A minibinder for the J domain of DnaJ

The target is the J domain of the chaperone protein DnaJ from Chlorobium chlorochromatii, and the binder is a 94-residue minibinder. All structures and binding outcomes here come from computation, not measurement.

Target sequence: DYYETLGVTRSSNKDDIKKAYRKLAVQYHPDKNPGNKEAEEHFKEVNEAYEVLSNDDKRRRYDQFG

Starting design: SDLEGATPEERARLRRLAEDLAEMVPVLQKSPEAKEVLRAAKSDFSDSIFRILQALADSKEEPEPEELLAIVAVMSKKEQKAFLKLYRKVLRFA

Here is the predicted structure of the unmutated complex.
């Protein structure tokens, strides 16, 4: 669930989603987590979630079909 | 924190970059021309750093100083140089 990945809810607005992304992308950034495969995978998940939830059309489709 | 292992010179450099970012963010938020300058610089940054800068530019709120420091601290040295070039271009629209 992309909302769980970003730690936000389905009612979160775009500003909340942007703030959550910035914090998590820094927290799991490869430069802060060298050699940590678990953090690397979470970093990829965070970026994937943001790509969908930051775009109005992609978010609407995700909410409809999951 | 990324600052824990940094030399005094590195800490000072990162704080200056964070101050530059703090100055740049409101210009990016208010100016379509500044946003276009950021978009044109996409290839100078990793995808994640570029997305963070876009998220700042497209937000309605100013971030806390501690967040700005954390952002510049994860930039590579090459990205820090690209950031200063971007900063100078963006500030022309202040």
């Amino acid at each position: 669930d992309y909302y769980e990945t970003l730690g936000v809810t389905r009612s979160s607005n775009k500003d909340d989603i942007k703030k959550a992304y910035r914090k998590l992308a820094v927290q799991y950034h490869p430069d802060k987590n060298p050699g940590n495969k678990e953090a690397e995978e979470h970093f990829k998940e965070v970026n994937e979630a943001y790509e969908v939830l930051s775009n109005d059309d992609k978010r609407r489709r995700y909410d409809q079909f999951g | 924190s990324d600052l824990e292992g940094a030399t005094p010179e590195e800490r000072a450099r990162l704080r200056r970059l964070a101050e530059d970012l703090a100055e740049m963010v409101p210009v990016l938020q208010k100016s379509p021309e500044a946003k276009e300058v950021l978009r044109a610089a996409k290839s100078d940054f990793s995808d994640s750093i570029f997305r963070i800068l876009q998220a700042l530019a497209d937000s309605k709120e100013e971030p806390e100083p501690e967040e700005l420091l954390a952002i510049v601290a994860v930039m590579s040295k090459k990205e820090q140089k690209a950031f200063l070039k971007l900063y100078r271009k963006v500030l022309r629209f202040a």

The starting design meets a mostly helical face of the target, chiefly through its own helices 3 and 4. Along helix 3, S48 rests against target F43, while R51 lies on target Y21 and hydrogen bonds to target N47. Binder I52, A55 and L56 gather around target R22, with I52 also touching target A25 and A55 touching target K18. Binder D58 leans on K18 and shares a backbone hydrogen bond with it.

In the following loop, K60 contacts target D15 and E61 forms a salt bridge with target K19. From helix 4, E67 pairs with target R22, and V74 sits against target H29 and K32. Binder D2 also reaches K32. Each design below is compared with the parent, meaning the best design up to that point.

1. With A55S, computed binding goes up. Serine keeps alanine's contacts with target K18 and R22 and adds a hydrogen bond to R22. Binder D58 stops packing against K18, as does E67 against R22, but a polar contact gained with so little extra bulk appears to outweigh those losses. This design becomes the parent.

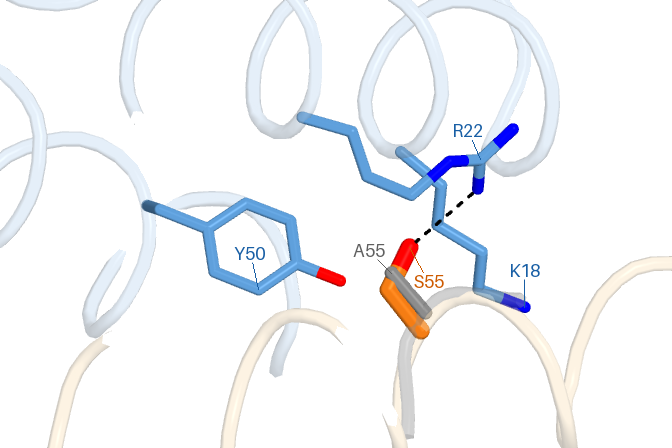
A55S beside target K18, R22 and Y50, with the old side chain gray, the new one orange and target residues blue. In every panel, a dashed line is a polar contact in that particular model; the text counts only contacts that most of the models share.

2. L56E is expected to reduce affinity sharply. The parent's leucine lies against target R22, whereas the mutant cannot be placed reliably on the target. Glutamate might seem a natural partner for arginine, but arginine also has a hydrocarbon stem, and nonpolar contact may be what matters here. L56 stays.

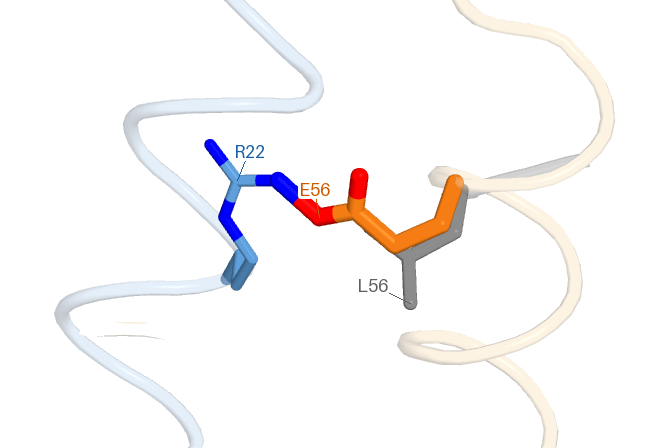
L56E with target R22.

3. S55E sends computed binding far down. The serine touches target K18 and hydrogen bonds to target R22; with glutamate, no dependable complex is predicted. Its charge should suit these basic neighbors, so the longer side chain is the likelier problem. The parent keeps S55.

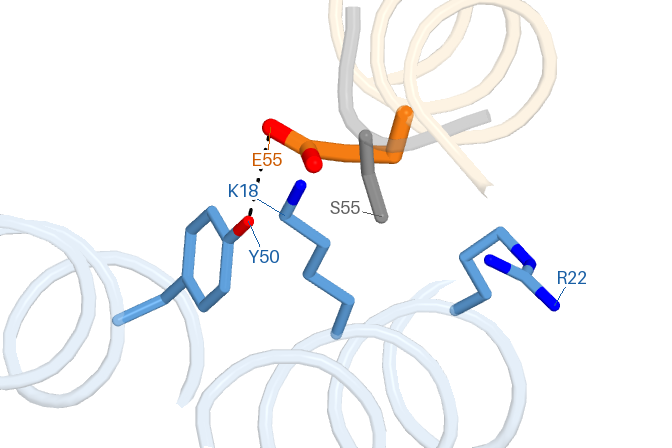
S55E among target K18, R22 and Y50.

4. Computed binding goes down with S59D. This loop serine only grazes target D15, K18 and R22. Aspartate makes a salt bridge to R22, and binder S55 gains a backbone hydrogen bond to the same arginine, but the new negative charge sits close to target D15. Repulsion may account for part of the loss, and the mutation is dropped.

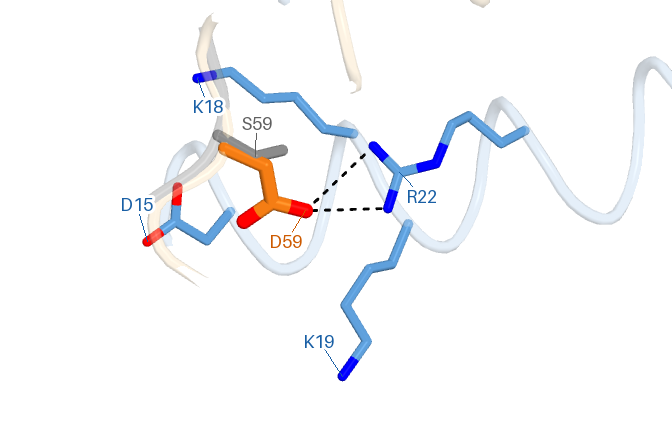
S59D near target D15, K18, K19 and R22.

5. E61F+V74E is expected to reduce affinity greatly. In the parent, E61 pairs with target K19 and V74 nestles against target V26, H29 and K32. The mutant has no trustworthy binding geometry. Losing the salt bridge or putting charge beside nonpolar V26 could each hurt, and this design cannot separate them. Neither mutation is kept.

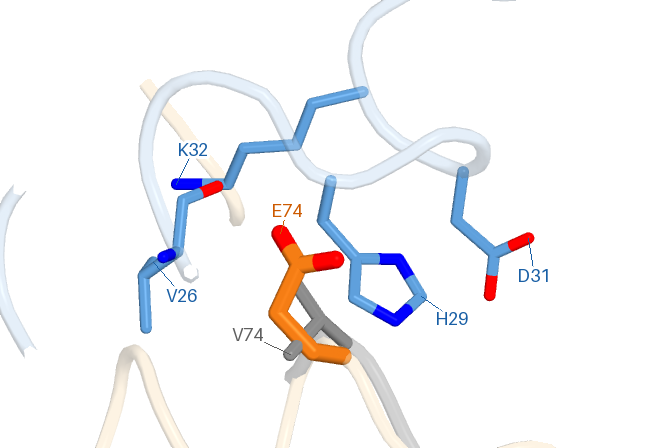
V74E laid onto the parent's pose, with target V26, H29, D31 and K32.

6. With V74N alone, computed binding goes steeply down. Valine's packing against target V26, H29 and K32 gives way to an uncertain placement of the binder. Asparagine is close to valine in size but polar, which suggests that this patch needs a nonpolar partner. V74 remains.

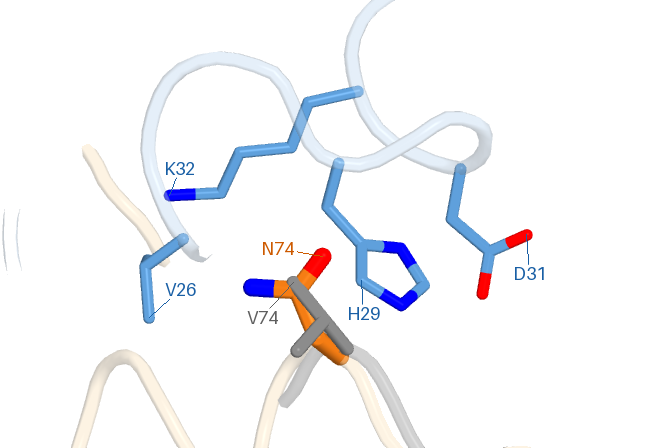
V74N facing target V26, H29, D31 and K32.

7. A large reduction in affinity is expected from I52V+S55Y. The pair shortens a side chain touching target R22 and A25 and puts a bulky ring where serine meets target K18 and R22. No reliable complex emerges. Crowding at binder position 55 would agree with design 3, though I52V may contribute too. The parent is unchanged.

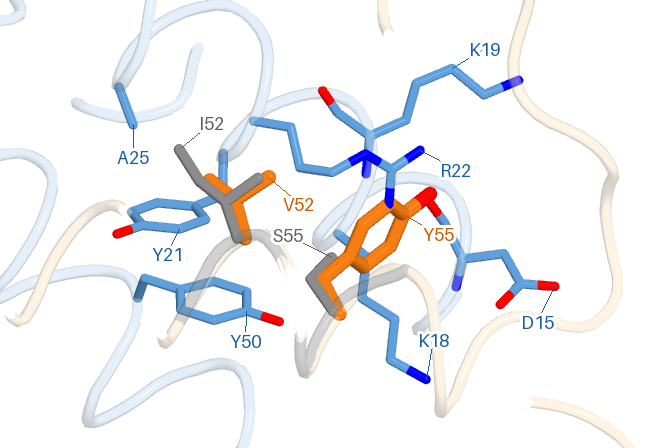
I52V+S55Y laid onto the parent's pose, with target residues including K18, Y21, R22 and A25.

8. E61D leaves computed binding about level. The shorter acid preserves the salt bridge to target K19 and also rests against that lysine, but it comes near the like charge of target D15. These effects may cancel, or both may be small. The parent retains E61.

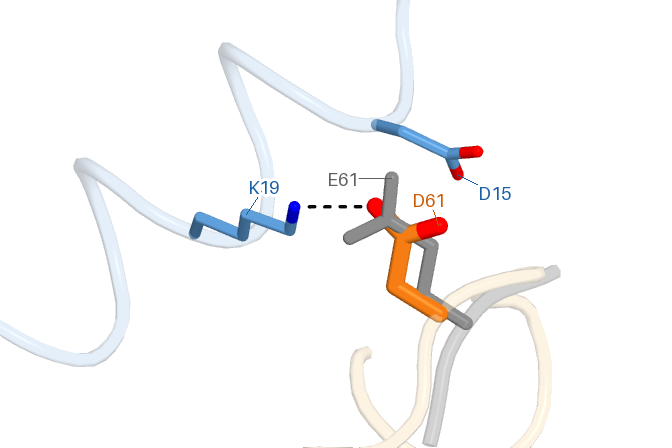
E61D with target D15 and K19.

9. S55L drives computed binding far down. Leucine cannot supply serine's side-chain hydrogen bond to target R22, and the binder no longer has a well-defined place on the target. An acidic and a nonpolar replacement both fare badly, pointing to limited room beside target K18 and R22. Serine stays.

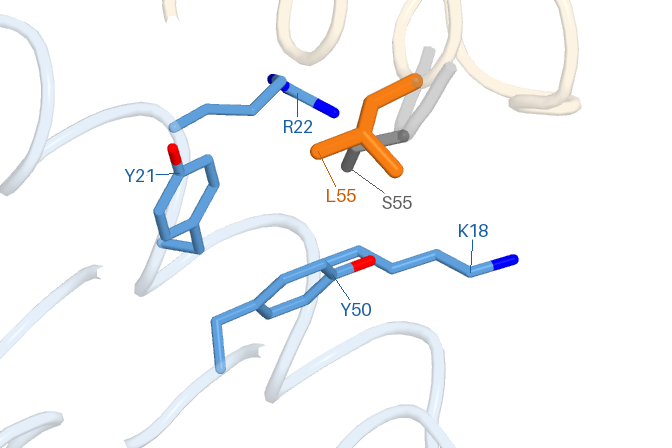
S55L among target K18, Y21, R22 and Y50.

10. S59N is expected to reduce affinity. Where serine makes only glancing contact, asparagine presses against target D15 and hydrogen bonds to target R22. Because asparagine is neutral, charge repulsion cannot explain both this result and design 4. The loop may simply accommodate a smaller residue better, although the contacts do not establish that. S59 is retained.

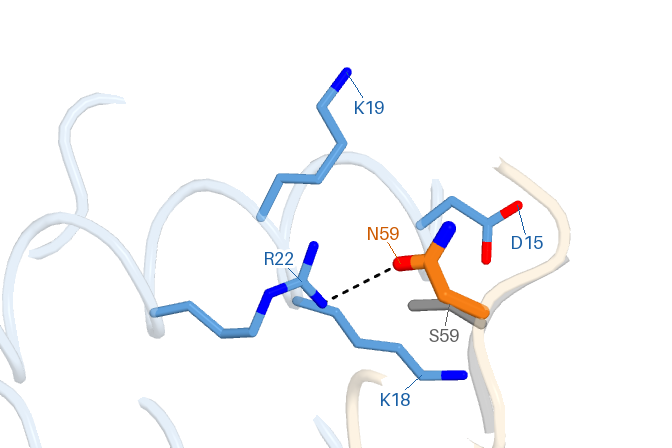
S59N near target D15, K18, K19 and R22.

11. For S55Y+V74S, computed binding goes down sharply. The mutations replace the serine that bonds to target R22 and the valine that covers target V26, H29 and K32, leaving no credible bound arrangement. Both positions are sensitive to single mutations, so the loss cannot be assigned to just one. The pair is set aside.

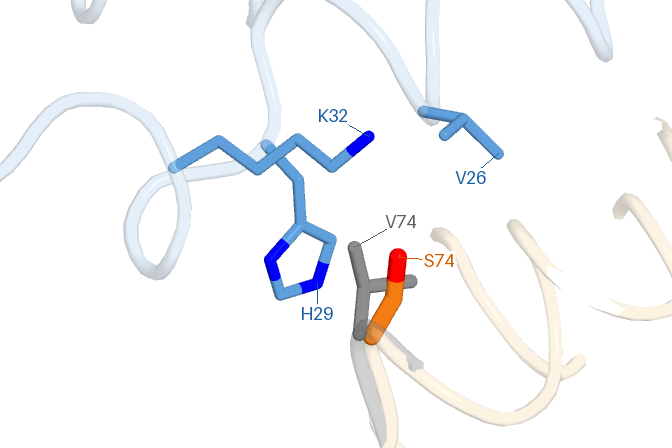
V74S laid onto the parent's pose, with target V26, H29 and K32.

12. S48D makes essentially no difference to expected affinity. Aspartate touches target F43 as serine does. Elsewhere, binder K60 gains a backbone hydrogen bond to target D15, while S55 loses its contact with target K18. Position 48 seems tolerant of this added charge, but the parent keeps its serine.

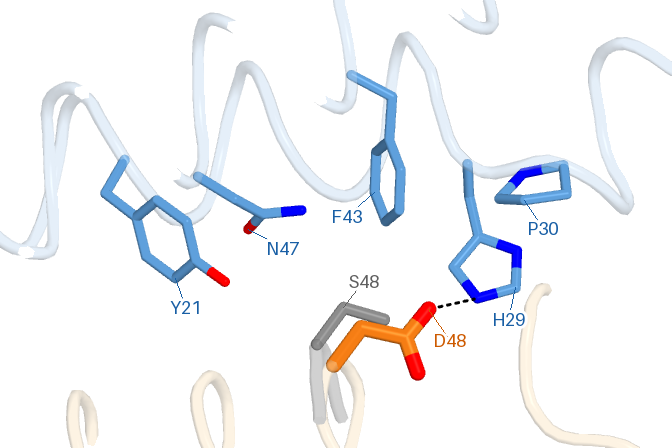
S48D with target Y21, H29, P30, F43 and N47.

13. Computed binding holds roughly steady with R51D. The parent's arginine lies on target Y21, hydrogen bonds to target N47 and forms a salt bridge with target E51. Aspartate keeps only the Y21 contact. Arginine's polar interactions therefore seem to bring little net benefit, perhaps because water satisfies those groups about as well. The mutation is not carried forward.

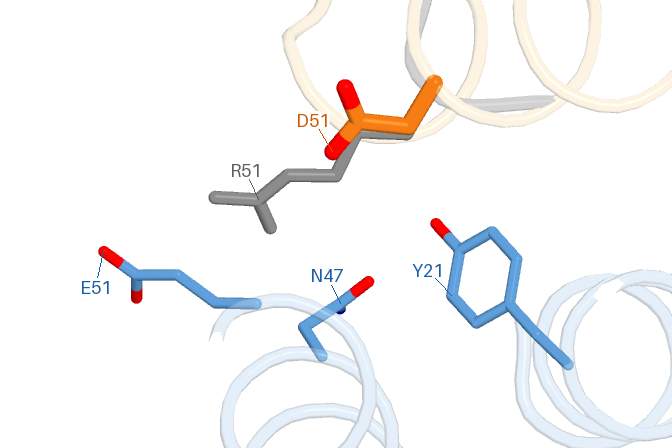
Binder R51D with target Y21, N47 and E51.

14. S55H+E67D is expected to reduce affinity severely. Both parent residues engage target R22, S55 by a hydrogen bond and E67 by a salt bridge, and the mutant's position is too uncertain to read contacts from. Histidine fits the pattern of excess bulk at position 55, while the effect of shortening E67 is not isolated. Both mutations are dropped.

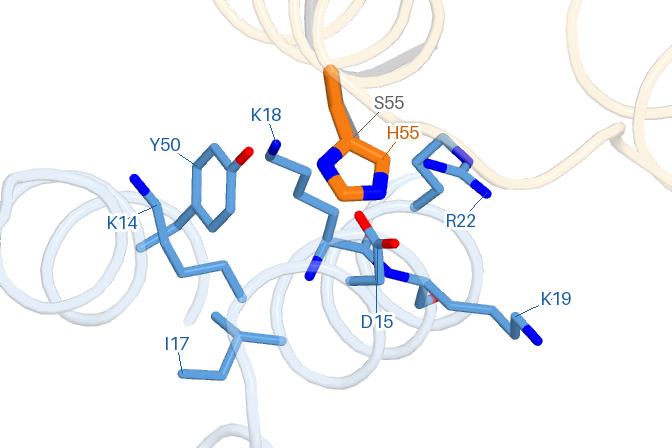
S55H laid onto the parent's pose, with target residues including K18, K19, R22 and Y50.

15. With D2P+R51M, computed binding goes up. Proline trades the parent's salt bridge to target K32 for a backbone hydrogen bond with that residue. Methionine gives up the polar links to target N47 and E51, but keeps contact with target Y21 and reaches target Y50. A flexible, sulfur-containing side chain suits aromatic rings, which offers one explanation, although either mutation could be responsible. Both pass into the new parent.

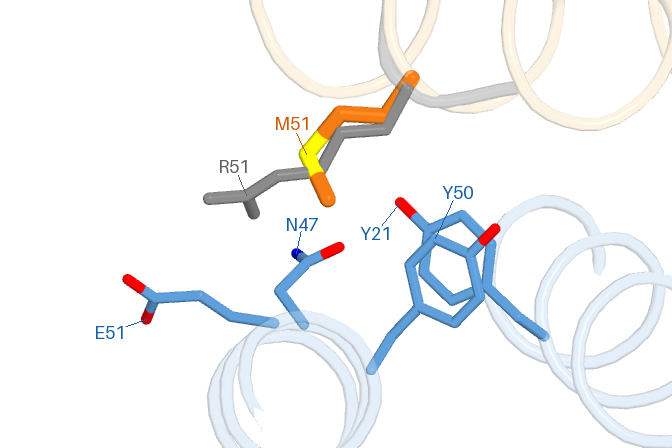
Binder R51M with target Y21, N47, Y50 and E51.

16. I52M is expected to enhance affinity. Isoleucine touches target R22 and A25; the longer, unbranched methionine keeps those contacts and extends to target Y21 and V26. Contacts also appear between binder M51 and target N47, binder E67 and target R22, and binder A70 and target V26. The gain probably reflects a closer fit across both binder helices, and the mutation is kept.

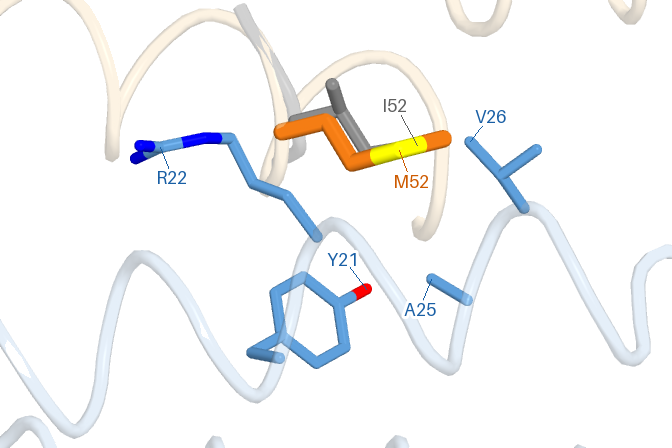
I52M against target Y21, R22, A25 and V26.

Design 16, carrying D2P+R51M+I52M+A55S, is the best of the series, with a confidently modelled interface and computed binding far above that of the start.

Final design: SPLEGATPEERARLRRLAEDLAEMVPVLQKSPEAKEVLRAAKSDFSDSIFMMLQSLADSKEEPEPEELLAIVAVMSKKEQKAFLKLYRKVLRFA

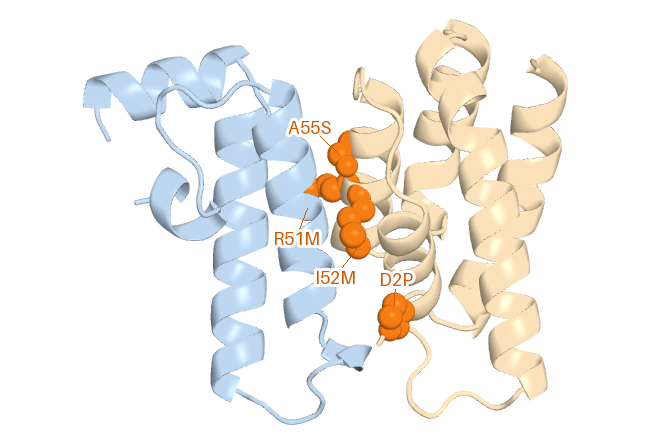
The final complex, with the target pale blue, the binder pale orange and side chains that differ from the start as orange spheres.

The predictions favor a binder that fits closely around target R22 and covers the neighboring surface formed by Y21, A25, V26 and Y50. At binder position 55 they favor a small hydrogen-bonding side chain: serine improves on alanine, and every design with something larger there fares far worse. They favor nonpolar residues nearby, with methionine at 52, leucine at 56 and valine at 74. Methionine at 51 sits well against the target's tyrosines, though its benefit is seen only together with proline at 2.

The favored design also keeps acids at binder positions 61 and 67, opposite target K19 and R22. Aspartate serves about as well as glutamate at 61, and it is tolerated at 48 too. The changes to avoid, on these predictions, are added bulk at 55, an acid at 56, polar replacements at 74, and aspartate or asparagine in place of serine at 59, even where the target's positive charges make a new polar contact look attractive.